Mutating a nanobody against NADH-quinone oxidoreductase subunit F

The surface we are looking at is a helix, a neighbouring strand and the loops around them, on NADH-quinone oxidoreductase subunit F from Spirochaetales. A 126-residue nanobody covers it. Every structure and binding verdict here comes from computation, with nothing measured.

Here is the target: MKIEVCVGSSCHVKGGQDVLNLLKKSINKNGLEDKVTLAGTTCLGQCKSDGVNMRIDGNVVTGVTEAGFNEFFKSNVLVPLGK

And here is the starting nanobody: QVQLVESGGGLVQAGDSLRLSCAASGRTDILLASGWFRQALGKEREFVAVIELIDGSTYYTDSVKGRFTISRDNAKNTVYLQMNSLKPEDTAVYYCARSTELQRSGYGRESFYEYWGQGTQVTVSS

Folding the sequences together gives this model.
């Protein structure tokens, strides 16, 4: 699984590095370091949301916030990886 | 477009210390890992150390553990390699490299890194 987090967006939405840190910590906590590759990327054309945008295996996911992170991680990372 | 410039190499005696620097310029916001490789004359380039730029986690090849320390200054987009207790076998051209990815199993492979400096010579005489 590859997760490309928008960290260099030109929009006013912030928190890409914070979400990337949460991803790294949650991947480590679940022992998924060998199954998930994290990457930084620039603009995904989705600068209008309150949250962080990313691609997961090429599929765009928008609006990820710190408040919504745990449900996002379960649905998009744990469940697809059979955890 | 990323450019990496190494500095701090030189000629020293066995037991001396050196600190190498790797300054990055250009689109540095997407860079997540910074590593050092070295190539001795007539040998393949080998992994030395890597730092994850998000949280400062570090990994080293066994032959340098306890002697070398990789560190970062994210505000300056600069990564350092502090080399202590240098030995003649540490003589090599040292290259910094950076990746847009974090993947623990990939850090020792040259192909993991998209951006490379031109190298700085370190020579340790006995």
């Amino acid at each position: 699984m590859k997760i490309e987090v928008c960290v260099g967006s030109s929009c006013h939405v912030k928190g890409g590095q914070d979400v990337l840190n949460l991803l790294k910590k949650s991947i480590n906590k679940n022992g998924l370091e060998d199954k998930v590759t994290l990457a930084g990327t620039t603009c995904l054309g989705q600068c209008k949301s309150d949250g962080v945008n990313m691609r997961i295996d090429g599929n765009v996911v928008t609006g990820v916030t710190e408040a919504g992170f745990n449900e996002f991680f379960k649905s998009n990372v744990l469940v697809p990886l059979g955890k | 477009q990323v450019q990496l410039v190494e500095s701090g190499g030189g000629l020293v005696q066995a037991g001396d210390s050196l600190r190498l620097s790797c300054a990055a310029s250009g689109r540095t916001d997407i860079l997540l890992a910074s590593g050092w490789f070295r190539q001795a004359l007539g040998k393949e380039r080998e992994f030395v150390a890597v730092i994850e730029l998000i949280d400062g986690s570090t990994y080293y090849t066994d032959s340098v553990k306890g002697r070398f320390t990789i560190s970062r200054d994210n505000a300056k987009n600069t990564v350092y390699l502090q080399m202590n207790s240098l030995k003649p076998e540490d003589t090599a051209v040292y290259y910094c490299a950076r990746s847009t990815e974090l993947q623990r199993s990939g850090y020792g492979r040259e192909s993991f890194y998209e951006y490379w400096g031109q190298g700085t010579q370190v020579t340790v005489s006995s």

Numbering is sequential along each chain, not an antibody scheme. Initially, CDR1 rests against a largely nonpolar patch, CDR2 meets the helix, and CDR3 makes backbone hydrogen bonds to the strand. Each step mutates the parent, meaning the best design so far.

1. We begin with R to F at position 27 and E to N at position 52. R27 leans on target T42, while E52 forms a salt bridge with target K24. The pair is predicted to reduce affinity sharply, so the parent stays. No reliable pose emerges. Losing the charge pair is a plausible cause, though either mutation could be responsible.

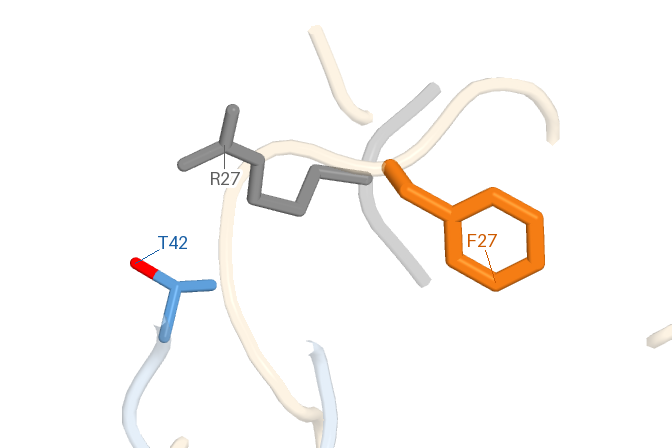
R to F at position 27 on the earlier pose, near target T42, with the old side chain gray, the new one orange and target residues blue. These views use one predicted model apiece and draw its polar contacts as dashes; a bond that most other predictions lack is treated as absent in the text.

2. Next come R to I at position 27 and D to T at position 29. R27 touches target T42, and D29 grazes target V7 and G8. This variant should bind about as well as the parent, which we keep. Neither new residue holds a contact, suggesting that these two CDR1 charges contribute little.

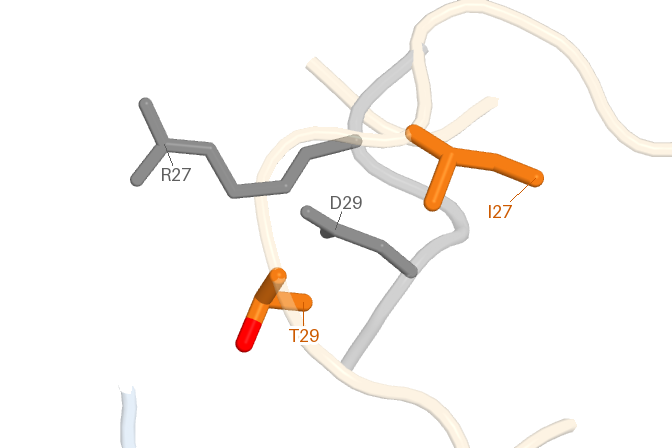
R to I at position 27 and D to T at position 29, with the old binder laid onto the new pose.

3. Now take I to D at position 54 and L to F at position 102. I54 sits against target L20 and N21, while L102 packs against target L38 and bonds to its backbone. The calculations say this disfavors complex formation, and we drop it. The pose is uncertain; a charge beside leucine or an oversized ring could each be responsible.

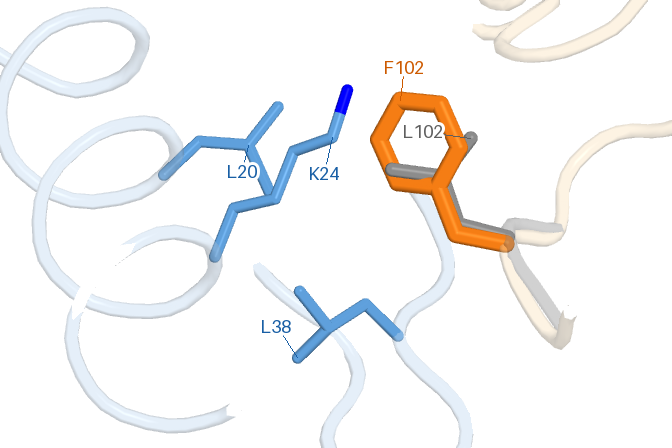
L to F at position 102, with target L20, K24 and L38.

4. Consider L to I at position 31 and G to Y at position 106, where neither residue has a steady target contact. The modelled complex is likely tighter, and this becomes the parent. The replacements make no steady contact either, but binder Q103 trades its hydrogen bond with target T37 for bonds to the backbone of E33 and D34. The benefit may be indirect.

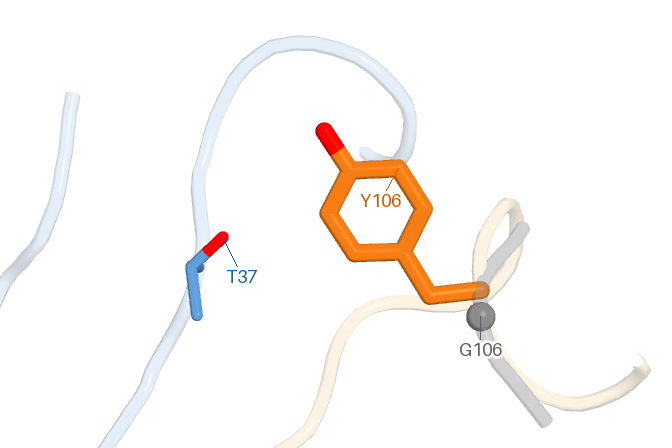
G to Y at position 106, with target T37.

5. This step makes I to S at position 30 and I to F at position 54. I30 lies against target G40 and T41, and I54 against L20 and K24. The variant loses on predicted affinity, so the parent stands. Serine keeps the same neighbours, while phenylalanine exchanges K24 for target Q17, perhaps fitting the helix less well.

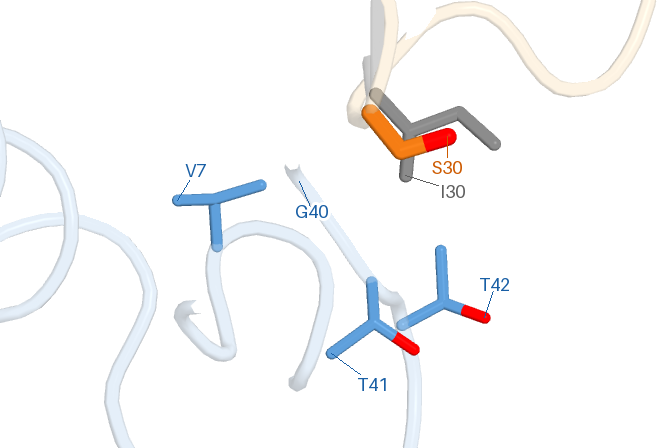
I to S at position 30, with target V7, G40, T41 and T42.

6. Here is L to P at position 102, where leucine holds target L38 through both side chain and backbone. The thing to know is that it greatly weakens the computed interaction, and we discard it. No dependable pose remains. Proline lacks an amide hydrogen and restricts the backbone, so it probably disrupts strand pairing.

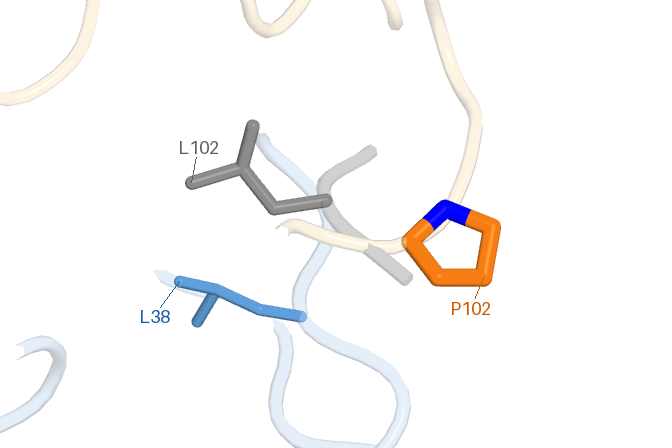
L to P at position 102, with target L38.

7. We turn to T to E at position 100, whose backbone bonds to that of target G40. The mutation is predicted to be affinity-neutral and is not kept. The bond survives, as we might expect for a contact that does not use the side chain.

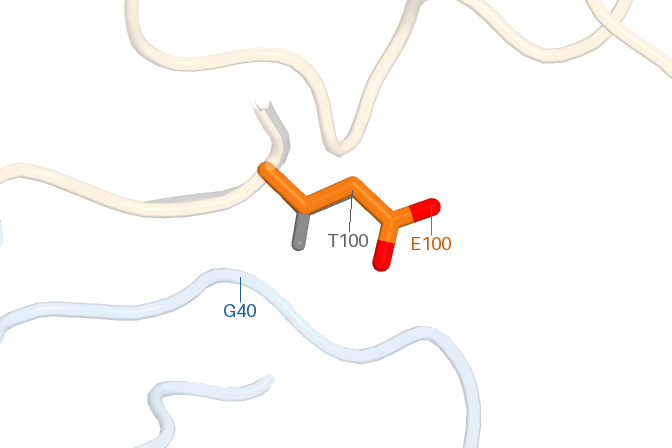
T to E at position 100, with target G40.

8. Next are L to F at position 32 and D to T at position 55. L32 touches target L20 and A39, and D55 makes a salt bridge with target K24. The variant should bind far less tightly than the parent, which stays. It cannot be placed reliably. Crowding by the ring, loss of the charge, or both may be to blame.

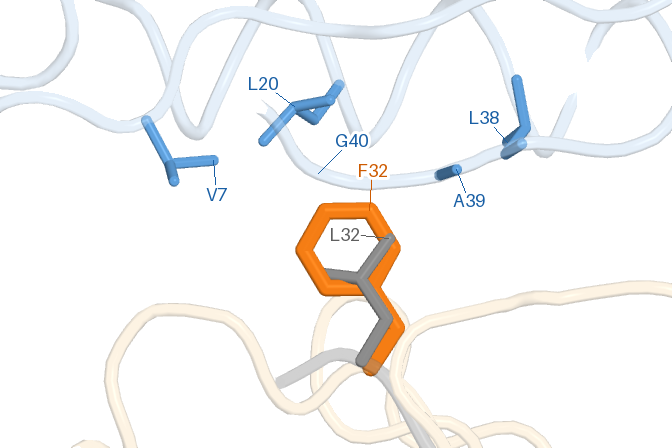
L to F at position 32, with target V7, L20, L38, A39 and G40.

9. Take L to V at position 102 and Q to I at position 103. L102 pairs with target L38; Q103 bonds to the backbone of target E33 and D34 and rests on T37. Our calculations strongly disfavor this complex, so we move on. Valine still holds L38, but isoleucine makes no lasting contact, and binder E101 loses its salt bridge to target K2. Isoleucine's inability to form side-chain hydrogen bonds may contribute.

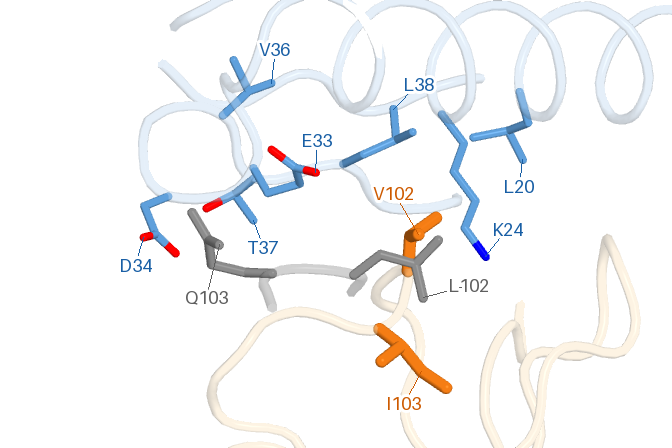
L to V at position 102 and Q to I at position 103, with target residues including E33, D34, T37 and L38.

10. Now we have E to D at position 101 and Y to F at position 106. E101 pairs with target K2 and touches T37; Y106 has no steady partner. The modelled complex is likely much looser, and the parent remains. Aspartate keeps both contacts, yet binder Q103 lets go of target D34 and T37. Either mutation might shift CDR3.

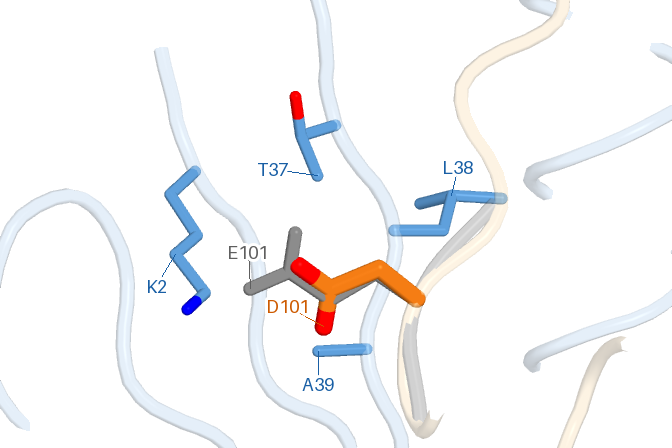
E to D at position 101, with target K2, T37, L38 and A39.

11. In CDR1, I to N at position 30 replaces a residue resting on target G40 and T41. The variant ties on predicted affinity and is not adopted. Asparagine keeps those neighbours and adds T42, so this spot apparently accepts a polar side chain.

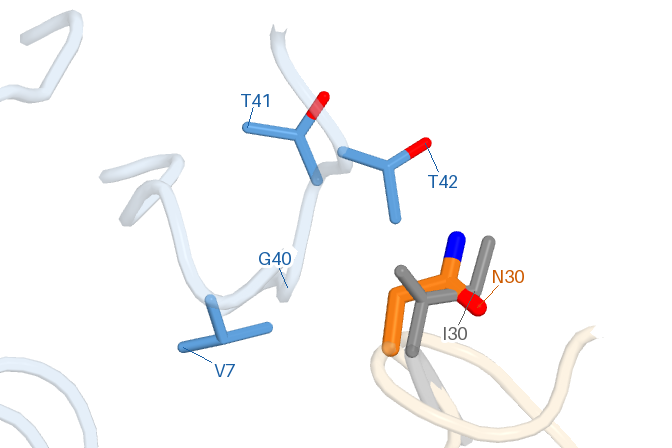
I to N at position 30, with target V7, G40, T41 and T42.

12. In CDR2, S to G at position 57 removes a side chain from a residue that just brushes target K24. This strengthens the computed interaction, giving us a new parent. Glycine has no steady contact, but binder L102 now reaches K24 and binder R104 pairs with the backbone of target E33, as Q103 releases it. Added flexibility may let the loops settle differently.

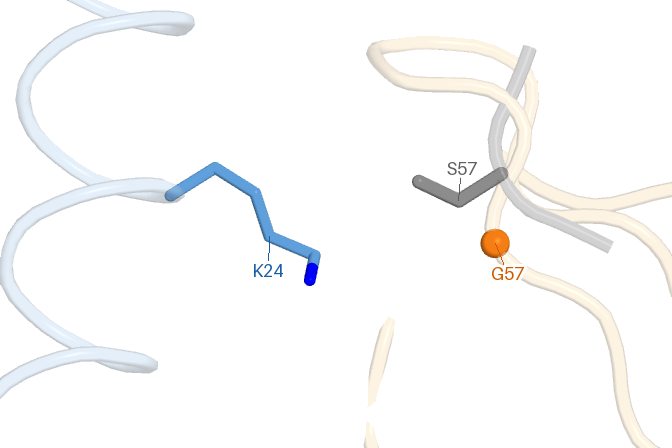
S to G at position 57, with target K24.

13. Then come G to S at position 57 and Q to N at position 103. G57 has no steady partner; Q103 bonds to the backbone of target D34 and packs against D34 and T37. The pair is predicted to be strongly affinity-reducing, and we drop it. Asparagine engages only T37, and binder R104 loses its backbone bond to target E33. The shorter amide may lack reach, although restoring serine also undoes the previous gain.

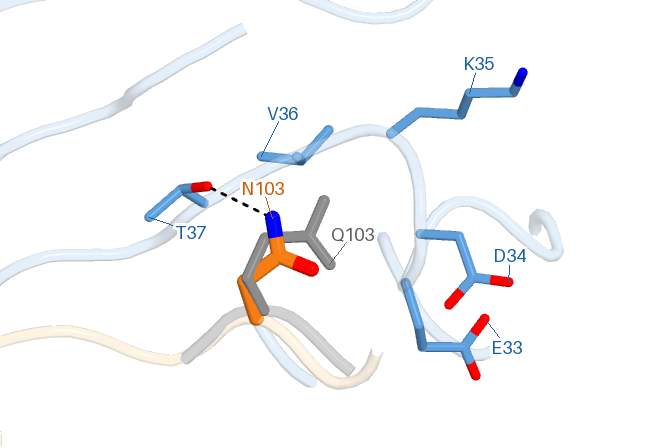
Q to N at position 103, with target E33 through T37.

14. Consider D to P at position 55, where aspartate lies against target K24 in a salt bridge. This variant should bind less tightly, so the parent holds. Proline touches target N21 instead, and binder R104 loses a salt bridge to target D34. The missing charge probably matters, though backbone stiffening could too.

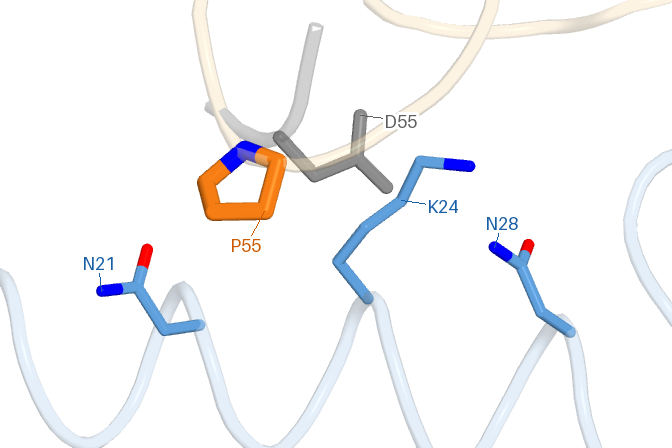
D to P at position 55, with target N21, K24 and N28.

15. Here are T to S at position 100 and L to R at position 102. The old residues make backbone bonds to target G40 and L38 respectively, and L102 also packs against K24 and L38. The calculations weigh heavily against complex formation, and neither mutation is kept. No trustworthy pose appears. Arginine plausibly suits neither the nonpolar L38 nor the positive K24.

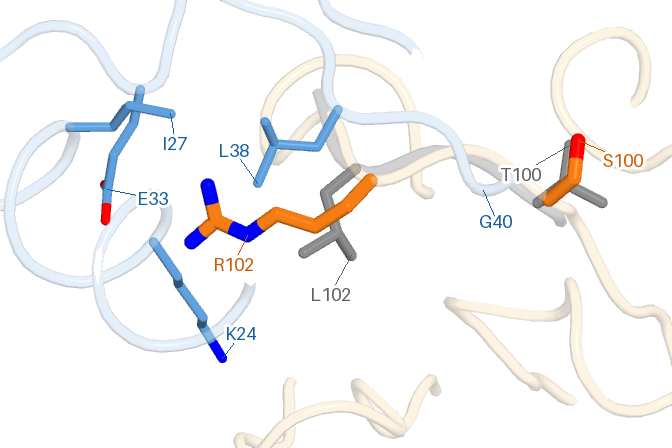
L to R at position 102 and T to S at position 100, with target K24, I27, E33, L38 and G40.

16. Now I to F at position 54 appears alone. Isoleucine currently touches target L20, N21 and K24. The modelled complex is likely far looser, so isoleucine stays. The ring lies on target Q17 and L20, as in step 5, and binder R104 loses its bonds to target E33 and D34. Extra bulk at the helix may displace the binder.

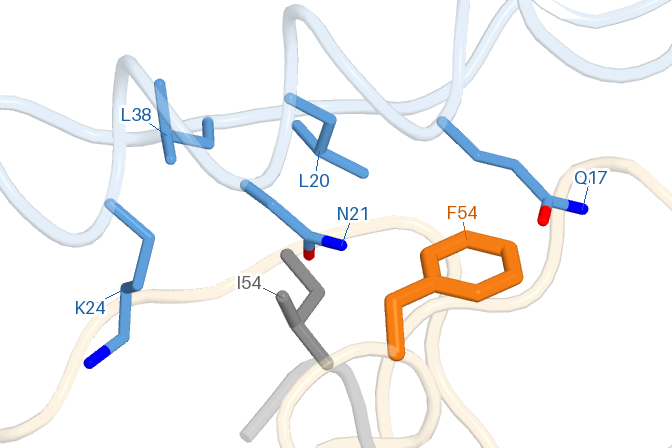
I to F at position 54, with target Q17, L20, N21, K24 and L38.

17. Take L to V at position 32 and S to M at position 34. Binder L32 touches target A39, while binder S34 has no steady contact. The variant wins on predicted affinity and becomes the parent. Neither new residue holds the target, but binder I31 now packs against target L20, L38 and A39, while binder I30 leaves G40 and T41. CDR1 seems to repack, though we cannot credit either mutation alone.

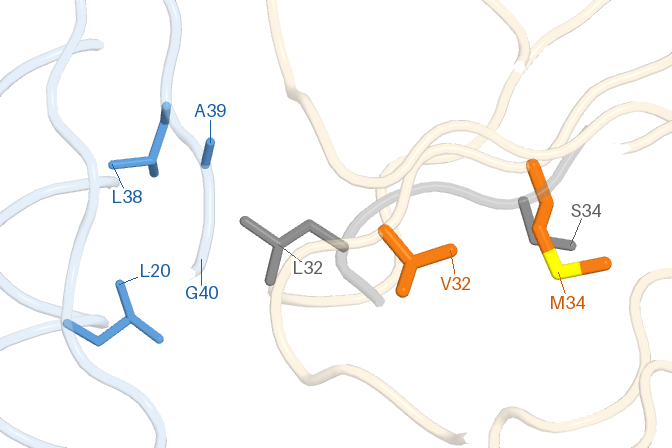
L to V at position 32 and S to M at position 34, with target L20, L38, A39 and G40.

That is our best design, predicted to bind far better than the start, with a confidently modelled interface. It carries I31, V32, M34, G57 and Y106.

Its sequence is: QVQLVESGGGLVQAGDSLRLSCAASGRTDIIVAMGWFRQALGKEREFVAVIELIDGGTYYTDSVKGRFTISRDNAKNTVYLQMNSLKPEDTAVYYCARSTELQRSYYGRESFYEYWGQGTQVTVSS

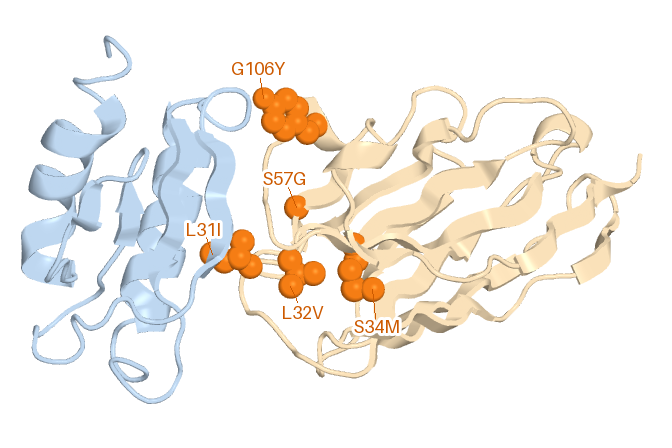
The final complex, with the target pale blue, the binder pale orange and the changed side chains as orange spheres.

So what does this target want? At its helix, the predictions favor acidic binder residues at 52 and 55 to pair with target K24, and a compact aliphatic residue at 54. Along its strand and the adjoining loop, they favor binder E101 facing K2, L102 paired with L38, and the long amide of Q103 reaching the D34 backbone. Binder R104 and S105 add hydrogen bonds to that loop, and nonpolar I31 covers target L20, L38 and A39.

Binder positions 27, 29, 30 and 100 tolerate some change. The predictions argue against proline at 55 or 102 and phenylalanine at 54. Less certainly, since those mutations come in pairs, they also discourage other replacements for L102 or Q103. Every predicted gain comes from positions with little or no direct contact, so the favored approach is to keep the anchors and vary their neighbours.